Designing a Minibinder Against Ribosomal RNA Small Subunit Methyltransferase E

A protein surface crowded with charged side chains poses a difficult chemical problem. Such groups are well solvated, so a binder that covers them must replace their interactions with water while finding enough nonpolar surface to pack against. The site considered here, on ribosomal RNA small subunit methyltransferase E from Bacillota, is of this kind: it is mostly helical and rich in arginine, with acidic residues interspersed.

Target sequence: MRKIFTDFPIGGTFELSADDAHHVLVVLRHTVGDMIQVTDCTGATYECLITRMAGHSAFLTPTHKISEKKHTNGTVILAAGILKSDKFDWVIQKATELGVGTIVPVQMEHCVVKLNDARRKGRQERWQRLAMEAAKQCGRDDVPRIETVTDFSSLVEAYSHVRFVIPYEQETTPLTSVCSEIRTGDVLLCIGPEGGFARDTEIDYAEKNVSWCRTVSLGPRILRAETASLAALSIIMYERGFM

Starting minibinder, 94 residues: RREFDDEELRRMSREERAELFEEAISEIAAENGGRISAEDFYYVANNVFFYQFIDSDSGPFSDMDEIEDAFEEAEGDAEAFLRLARELLARYRR

Predicted structure:
Amino acid sequence: MRKIFTDFPIGGTFELSADDAHHVLVVLRHTVGDMIQVTDCTGATYECLITRMAGHSAFLTPTHKISEKKHTNGTVILAAGILKSDKFDWVIQKATELGVGTIVPVQMEHCVVKLNDARRKGRQERWQRLAMEAAKQCGRDDVPRIETVTDFSSLVEAYSHVRFVIPYEQETTPLTSVCSEIRTGDVLLCIGPEGGFARDTEIDYAEKNVSWCRTVSLGPRILRAETASLAALSIIMYERGFM
Amino acid sequence: RREFDDEELRRMSREERAELFEEAISEIAAENGGRISAEDFYYVANNVFFYQFIDSDSGPFSDMDEIEDAFEEAEGDAEAFLRLARELLARYRR
């Protein structure tokens, strides 16, 4: 069932957005007297009664709180090199489905796509909207945050105390060998773009400046960047009990 | 500034979306001496073409790069931008 979210805390009777009203009234064919679930910006989910319909508008009254945001054993951060074509959009949607907490788009040295400030802002707004729609469609109670585009050194500075897992094609140590060390707490999965990582300015830099950093292998075959993102994230989520 | 109705956008054909895109760019340009800012460009593009990916449609703006390149080449001149984008929009309509 598609989830409905508000960008405000639910306290009393409220009006659905035009898009959500269309979905509820036209697509799902709900009417006055029906109950639907709505999750607010605080992560609380309420059972809400449709109390009034007016044209294409729907008004909802919360009857009781069903759940609150669950505290987890830490968040998984995907820091991914920006990809060409629709592949980065795809990564955002699939990472959302897999339960990622935060996505950090990273402008890396070997990215084919180079984003100036205007492109960074326009793309971040699009990516955040994609994450919202993906969360609704897959039934998440929350929406992952898409951070502003950053460069690699700024990523390392901002997250130097988070554990980095970096799939790197030159590495032979399997990802599974470090899974016991990342079952709890915050972890950052760092995936390179199509052109891979720059050894000196990215791999060596992270290894020097991040307190816990492990480069790992995803097996004997070269994976495309979007495949590596999905596979590594799936393994991490499985080992953490989120799958 | 033109508001976009998500319900209406979801139902639009490719032809209608391409026409809406050109209309919205032209409306902004008419109010700004033939100019279009990056902010206005992204507002129009992100609204008009958002649902092509969600609905698993393919189109000329699936990776944004080509339309962004055209916009940057035009250097804020809306008429020049629409000329540069003409082939992209023609491919999208097919």

In the starting complex, binder helix 3 and the following loop place Y42, N46, F50 and I54 along the target helix that bears R119, G122, R129, L130 and E133. Binder helix 4 presents D65, E68, D69 and E72 to target R119 and R123, while D6 in binder helix 1 pairs with target R129.

All structures and effects described here come from comparing predicted complexes, and none is measured. Each mutant carries one or more swaps and is judged against the template, meaning the best design up to that point.

(1) The mutant with E8A and I54L is more likely to bind than the starting design, by the model. Binder position 8, in helix 1, has no persistent target contact as either glutamate or alanine. In the loop after helix 3, isoleucine 54 rests against target L130 and E133, whereas leucine keeps the position nonpolar but here packs only against E133. These contacts do not explain the gain, and neither swap can be credited alone. Both enter the template.

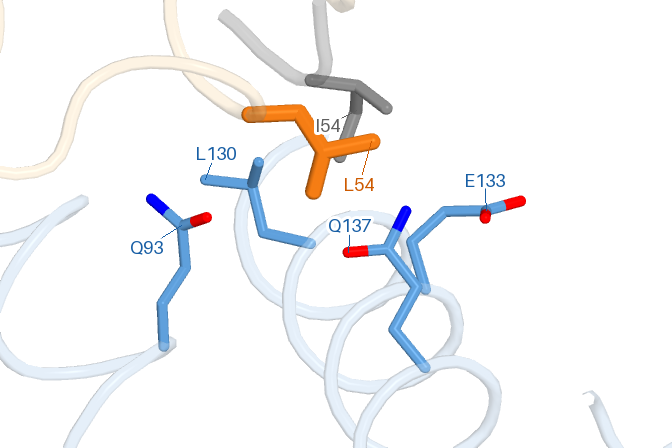
The I54L swap, with the old side chain in gray, the new one in orange, and target Q93, L130, E133 and Q137 in blue. Throughout, dashed lines are the polar contacts of just the one model drawn; a bond that most other predictions lack is treated as absent in the text.

(2) Combining R10W with L54S is strongly disfavored by the calculation. Tryptophan in binder helix 1 removes an arginine that lies near the like-charged target R2, but finds no contact of its own. Serine, small and polar, gives up the packing of leucine 54 against target E133. That loss is a plausible cause, although the tryptophan may share the blame. The template is unchanged.

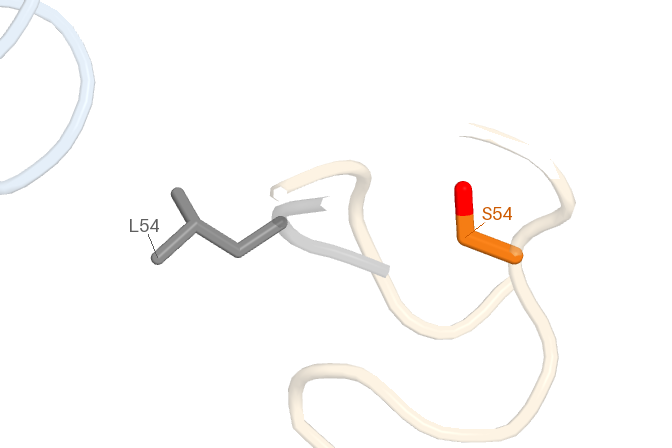
The L54S swap, with no target residue near enough to be drawn.

(3) With Y42E and F50E together, the model makes binding far less likely. In the template, these helix 3 rings cover separate patches: Y42 lies against target R119 and G122, and F50 against target R129, L130 and E133. The mutant cannot be placed reliably on the target. Nearby arginines might seem to invite glutamates, but charge apparently cannot replace aromatic packing at one or both positions.

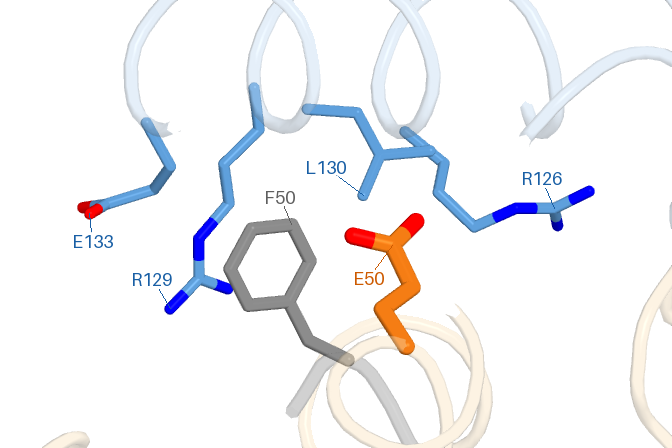
F50E overlaid on the template's pose, beside target R126, R129, L130 and E133.

(4) The calculation favors the pair Q52E and E75G. Neither binder position 52, in helix 3, nor position 75, in a loop, holds a steady contact with the target before or after. Elsewhere, binder D6 is no longer close to target D19, which may relieve repulsion between two carboxylates. Any such benefit is indirect and cannot be assigned to either swap. Both are carried forward.

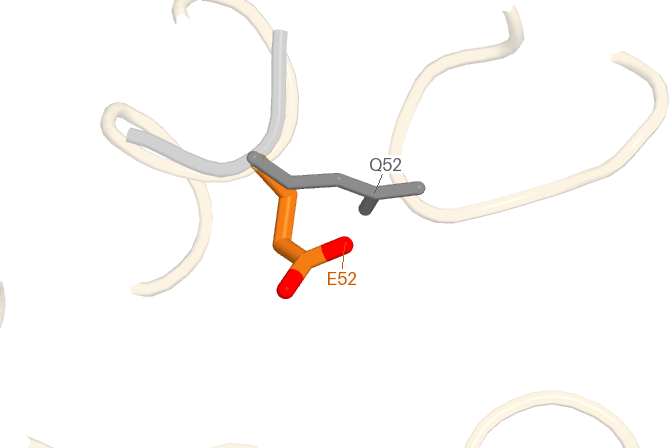
The Q52E swap, with no target residue within drawing range.

(5) Y42L alone leaves the binder less likely to bind, by the model. The helix 3 tyrosine spans target A118, R119 and G122, while leucine reaches only A118. Binder D57 gains a hydrogen bond and packing with target W90, and binder E68 a backbone hydrogen bond with target R119, but these do not compensate. A broad ring probably fits better over the surface left open by glycine, which has no side chain. The template keeps Y42.

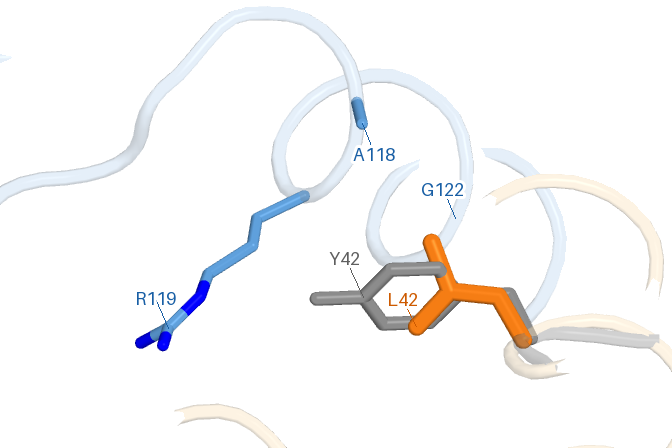
Y42L next to target A118, R119 and G122.

(6) The L89E mutant is heavily disfavored by the calculation. This position in binder helix 5 has no lasting target contact with either side chain. At the interface, binder D6 approaches the like-charged target E133, binder N46 settles against target R126, and binder D65 loses a salt bridge to target R119. Replacing a hydrophobic residue with a charge may disturb the binder's own packing and shift its binding face, though the contacts do not establish this.

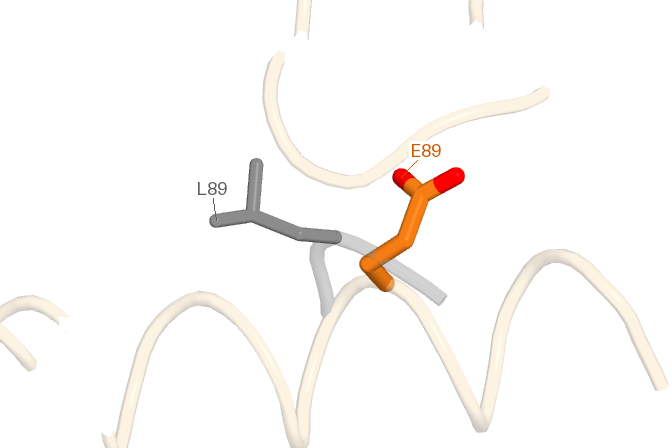
The L89E swap, with no target residue close enough to show.

(7) E72V makes the design much less likely to bind, according to the model. The helix 4 glutamate forms a hydrogen bond with target N116 and a salt bridge with target R119; valine can supply neither and merely grazes R119. Binder D65 also loses its bridge to that arginine. New contacts from binder N46 to target R126 and from binder D65 to target S85 appear to be poor compensation for the missing carboxylate, and E72 stays.

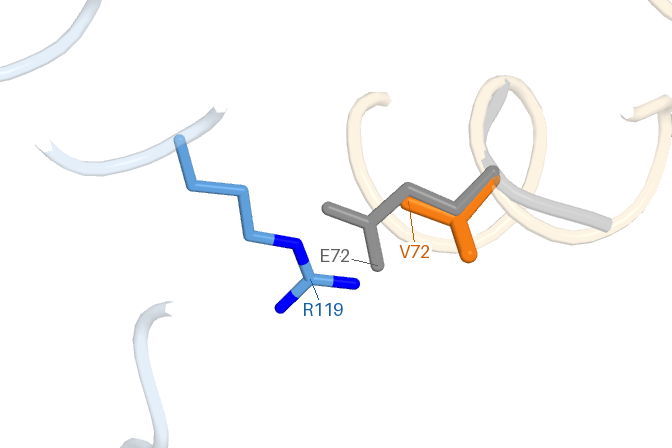
E72V beside target R119.

(8) The calculation disfavors A85S. Neither alanine nor serine at this site in binder helix 5 engages the target, so the contacts offer no explanation. Serine is more polar and a poorer helix former than alanine, which could unsettle the binder's fold. The swap is not retained.

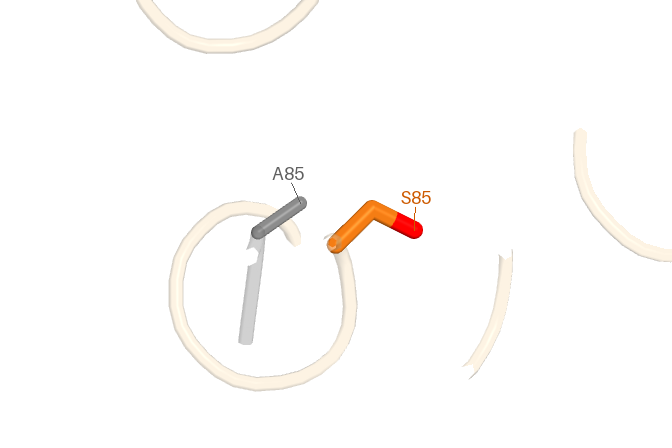
The A85S swap in the binder, with no target residue near enough to appear.

(9) By the model, the F53E mutant is far less likely to bind. In the template, this helix 3 phenylalanine lies against target R126; with glutamate, the prediction yields no dependable arrangement of the complex. Arginine offers a flat guanidinium group and a hydrocarbon stem as well as a charge, and the result suggests that packing against these is worth more here than a possible ion pair.

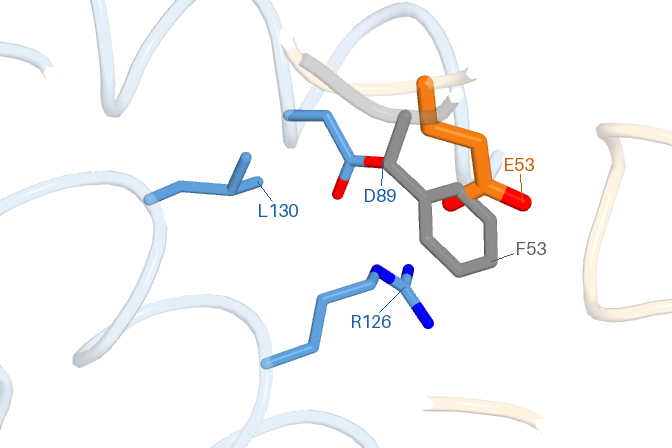
F53E overlaid on the template's pose, with target D89, R126 and L130.

(10) D63A is favored by the calculation. The helix 4 aspartate only brushes target K84, and alanine makes no stable contact. The larger changes occur elsewhere: binder F53 gains a backbone hydrogen bond with target Q93 and packing against target L130, and binder D65 forms a hydrogen bond to the backbone of target S85. Binder D65 and E68 both lose salt bridges to target R119, so those pairs seem dispensable. Removing a little-used charge may let the binder seat itself better. A63 joins the template.

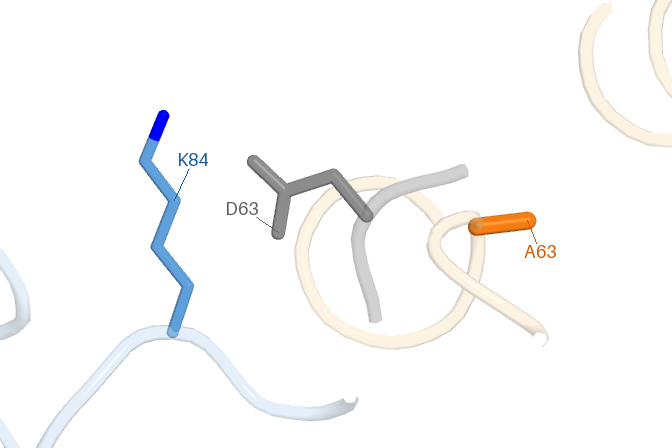
D63A near target K84.

(11) Swapping in D65L and E68Q together greatly lowers the modelled likelihood of binding. Both helix 4 carboxylates form salt bridges with target R123 in the template. D65 also packs against target S85 and bonds to its backbone, while E68 lies along target R119. With both charges removed, no trustworthy pose emerges. Target R123 probably needs an acidic partner, although the individual swaps are not separated.

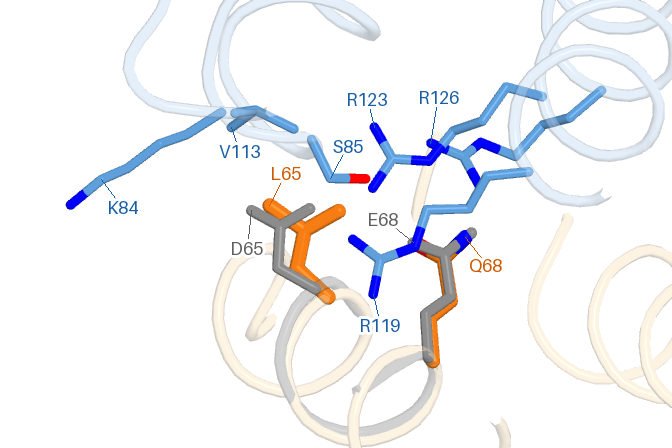
D65L and E68Q overlaid on the template's pose, among target K84, S85, V113, R119, R123 and R126.

(12) The calculation strongly disfavors N47L. Asparagine and leucine at this helix 3 position each make only glancing contact with target R129. The mutant even adds packing between binder Y42 and target A118 and restores the salt bridge from binder E68 to target R119. The contacts therefore leave the penalty unexplained, and the template keeps N47.

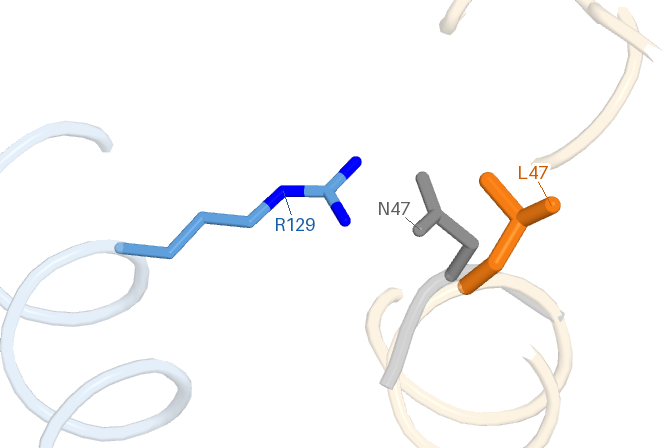
N47L alongside target R129.

(13) A mutant bearing F50E and M64Y is much less likely to bind, by the model. It replaces the helix 3 ring that covers target R129, L130 and E133, along with a helix 4 methionine that lightly touches target S85 and R126. Its position on the target is too uncertain for new contacts to be read. F50E is shared with mutant 3 and thus falls under suspicion, but the bulky tyrosine could also contribute.

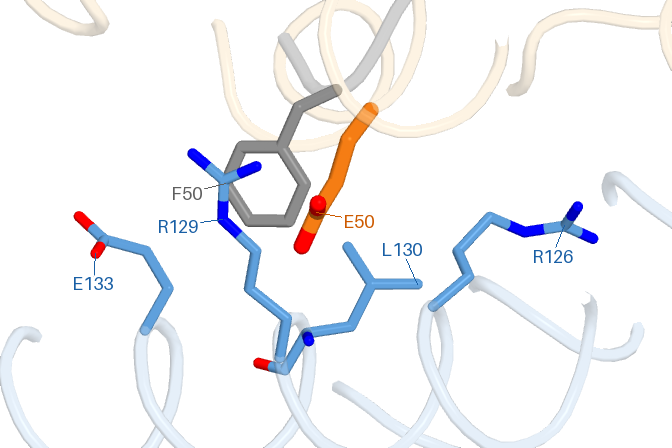
F50E from the double mutant, overlaid on the template's pose with target R126, R129, L130 and E133.

(14) F50E on its own is sharply disfavored by the calculation. Again no reliable complex is predicted, so this swap is sufficient for a large loss, and the effect of M64Y remains unknown. Phenylalanine can cover target L130 and the hydrocarbon portions of target R129 and E133. A glutamate in its place would presumably have to shed water beside a leucine while facing another negative charge.

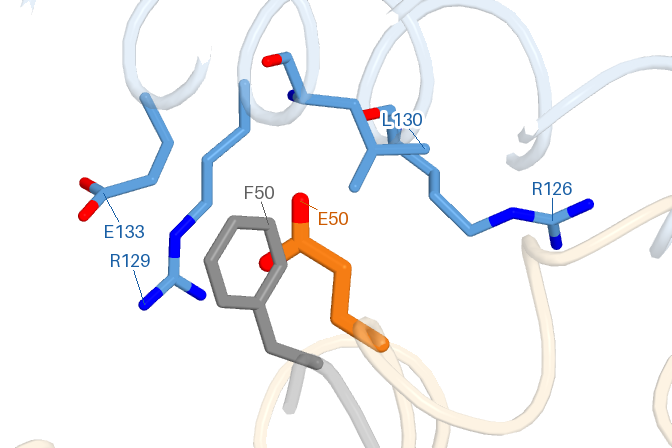
The single F50E swap overlaid on the template's pose, facing target R126, R129, L130 and E133.

(15) With N46Y, binding becomes far less likely in the model. The helix 3 asparagine forms a hydrogen bond to the backbone of target G122. Tyrosine trades this for packing against target G122, R123 and R126 and a hydrogen bond to R123. Meanwhile, packing is lost between binder F53 and target L130, and between binder D65 and target S85. The larger side chain may act as a wedge, gaining local contacts at the expense of the surrounding fit.

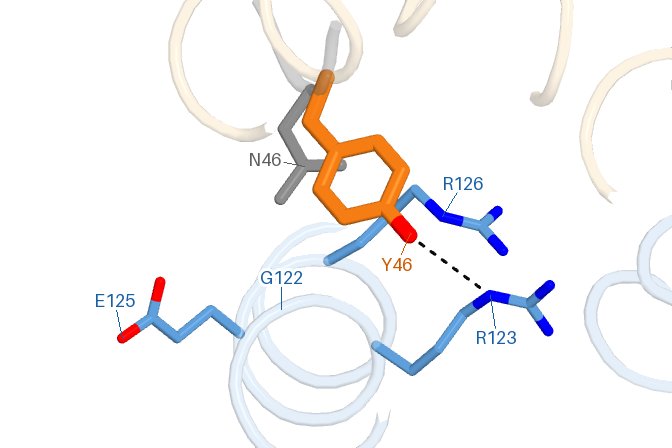
N46Y with target G122, R123, E125 and R126.

(16) The calculation weighs heavily against Y42D combined with L54Q. Aspartate in helix 3 still touches target G122, but exchanges ring packing on target R119 for a salt bridge. Glutamine in the loop only skims target Q93, L130 and E133, whereas leucine packs against the latter two. Target R119 gains contacts with binder F41 and E68 but loses its bridge to binder D69, and the bond between binder F53 and target Q93 disappears. Reduced nonpolar packing at either swapped position could account for the result.

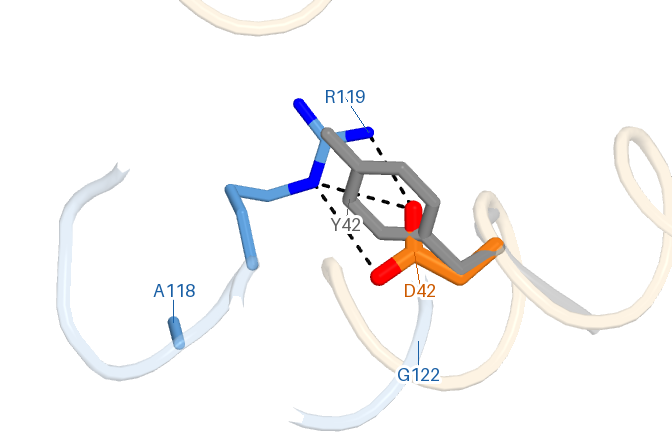
Y42D beside target A118, R119 and G122.

(17) R10E together with F50H gives a design far less likely to bind, by the model. In the current template, R10 of helix 1 forms a salt bridge with target E133, which glutamate cannot maintain. Histidine 50 retains packing against target L130 but not R129 or E133. Binder N47 gains a hydrogen bond to target R129, while binder F53 loses its bond to target Q93 and binder D65 its contacts with target S85. Both the charge reversal and the smaller, more polar ring may contribute, and neither swap is kept.

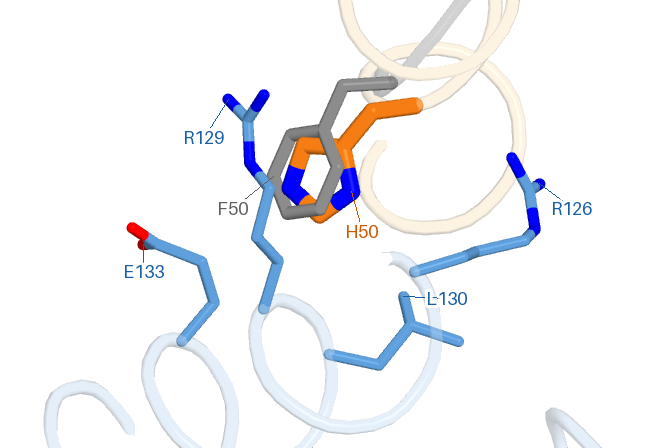
F50H with target R126, R129, L130 and E133.

The best design overall is mutant 10, which carries E8A, Q52E, I54L, D63A and E75G. Its interface is predicted with confidence, and by the model it is far more likely to bind than the starting design.

Final sequence: RREFDDEALRRMSREERAELFEEAISEIAAENGGRISAEDFYYVANNVFFYEFLDSDSGPFSAMDEIEDAFEEAGGDAEAFLRLARELLARYRR

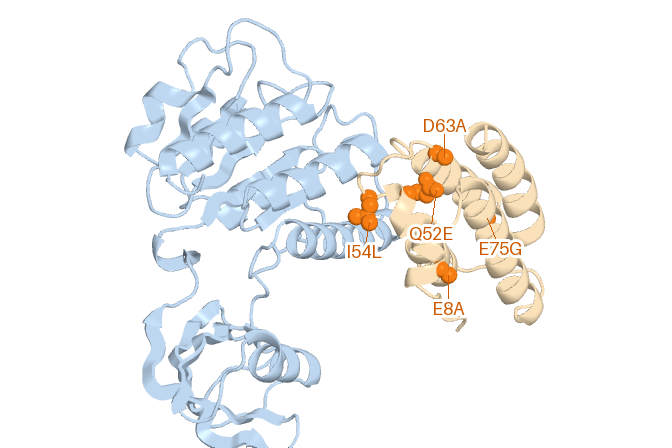
The whole final complex, with the target in pale blue, the binder in pale orange, and side chains that differ from the start as orange spheres.

Against this target, the predictions favor a binder that combines a nonpolar strip with an acidic flank. The strip consists of Y42 over target R119 and G122, F50 over target R129, L130 and E133, and F53 over target R126 and L130. Single swaps support an aromatic ring at each of these positions. Binder L54 extends the strip, although the case for leucine rests on paired swaps. Among the rings, position 46 appears to suit a compact polar residue that can bond to the backbone of target G122.

On the flank, the predictions favor carboxylates in binder helix 4: E72 for target N116 and R119, and D65 and E68, tested only together, for target R123. The final model also pairs binder D6 with target R129, binder R10 with target E133, binder D55 with target K94 and binder D69 with target R119, though none of these is tested in isolation. At binder position 63, where the acid is scarcely engaged, alanine is preferred.

The calculation argues against replacing the rings with acids merely because arginines are near, against a bulky ring at position 46, and against stripping charge from the engaged acids of helix 4. It also favors leaving binder N47, A85 and L89 in place, since a residue with little or no target contact is not necessarily free to change.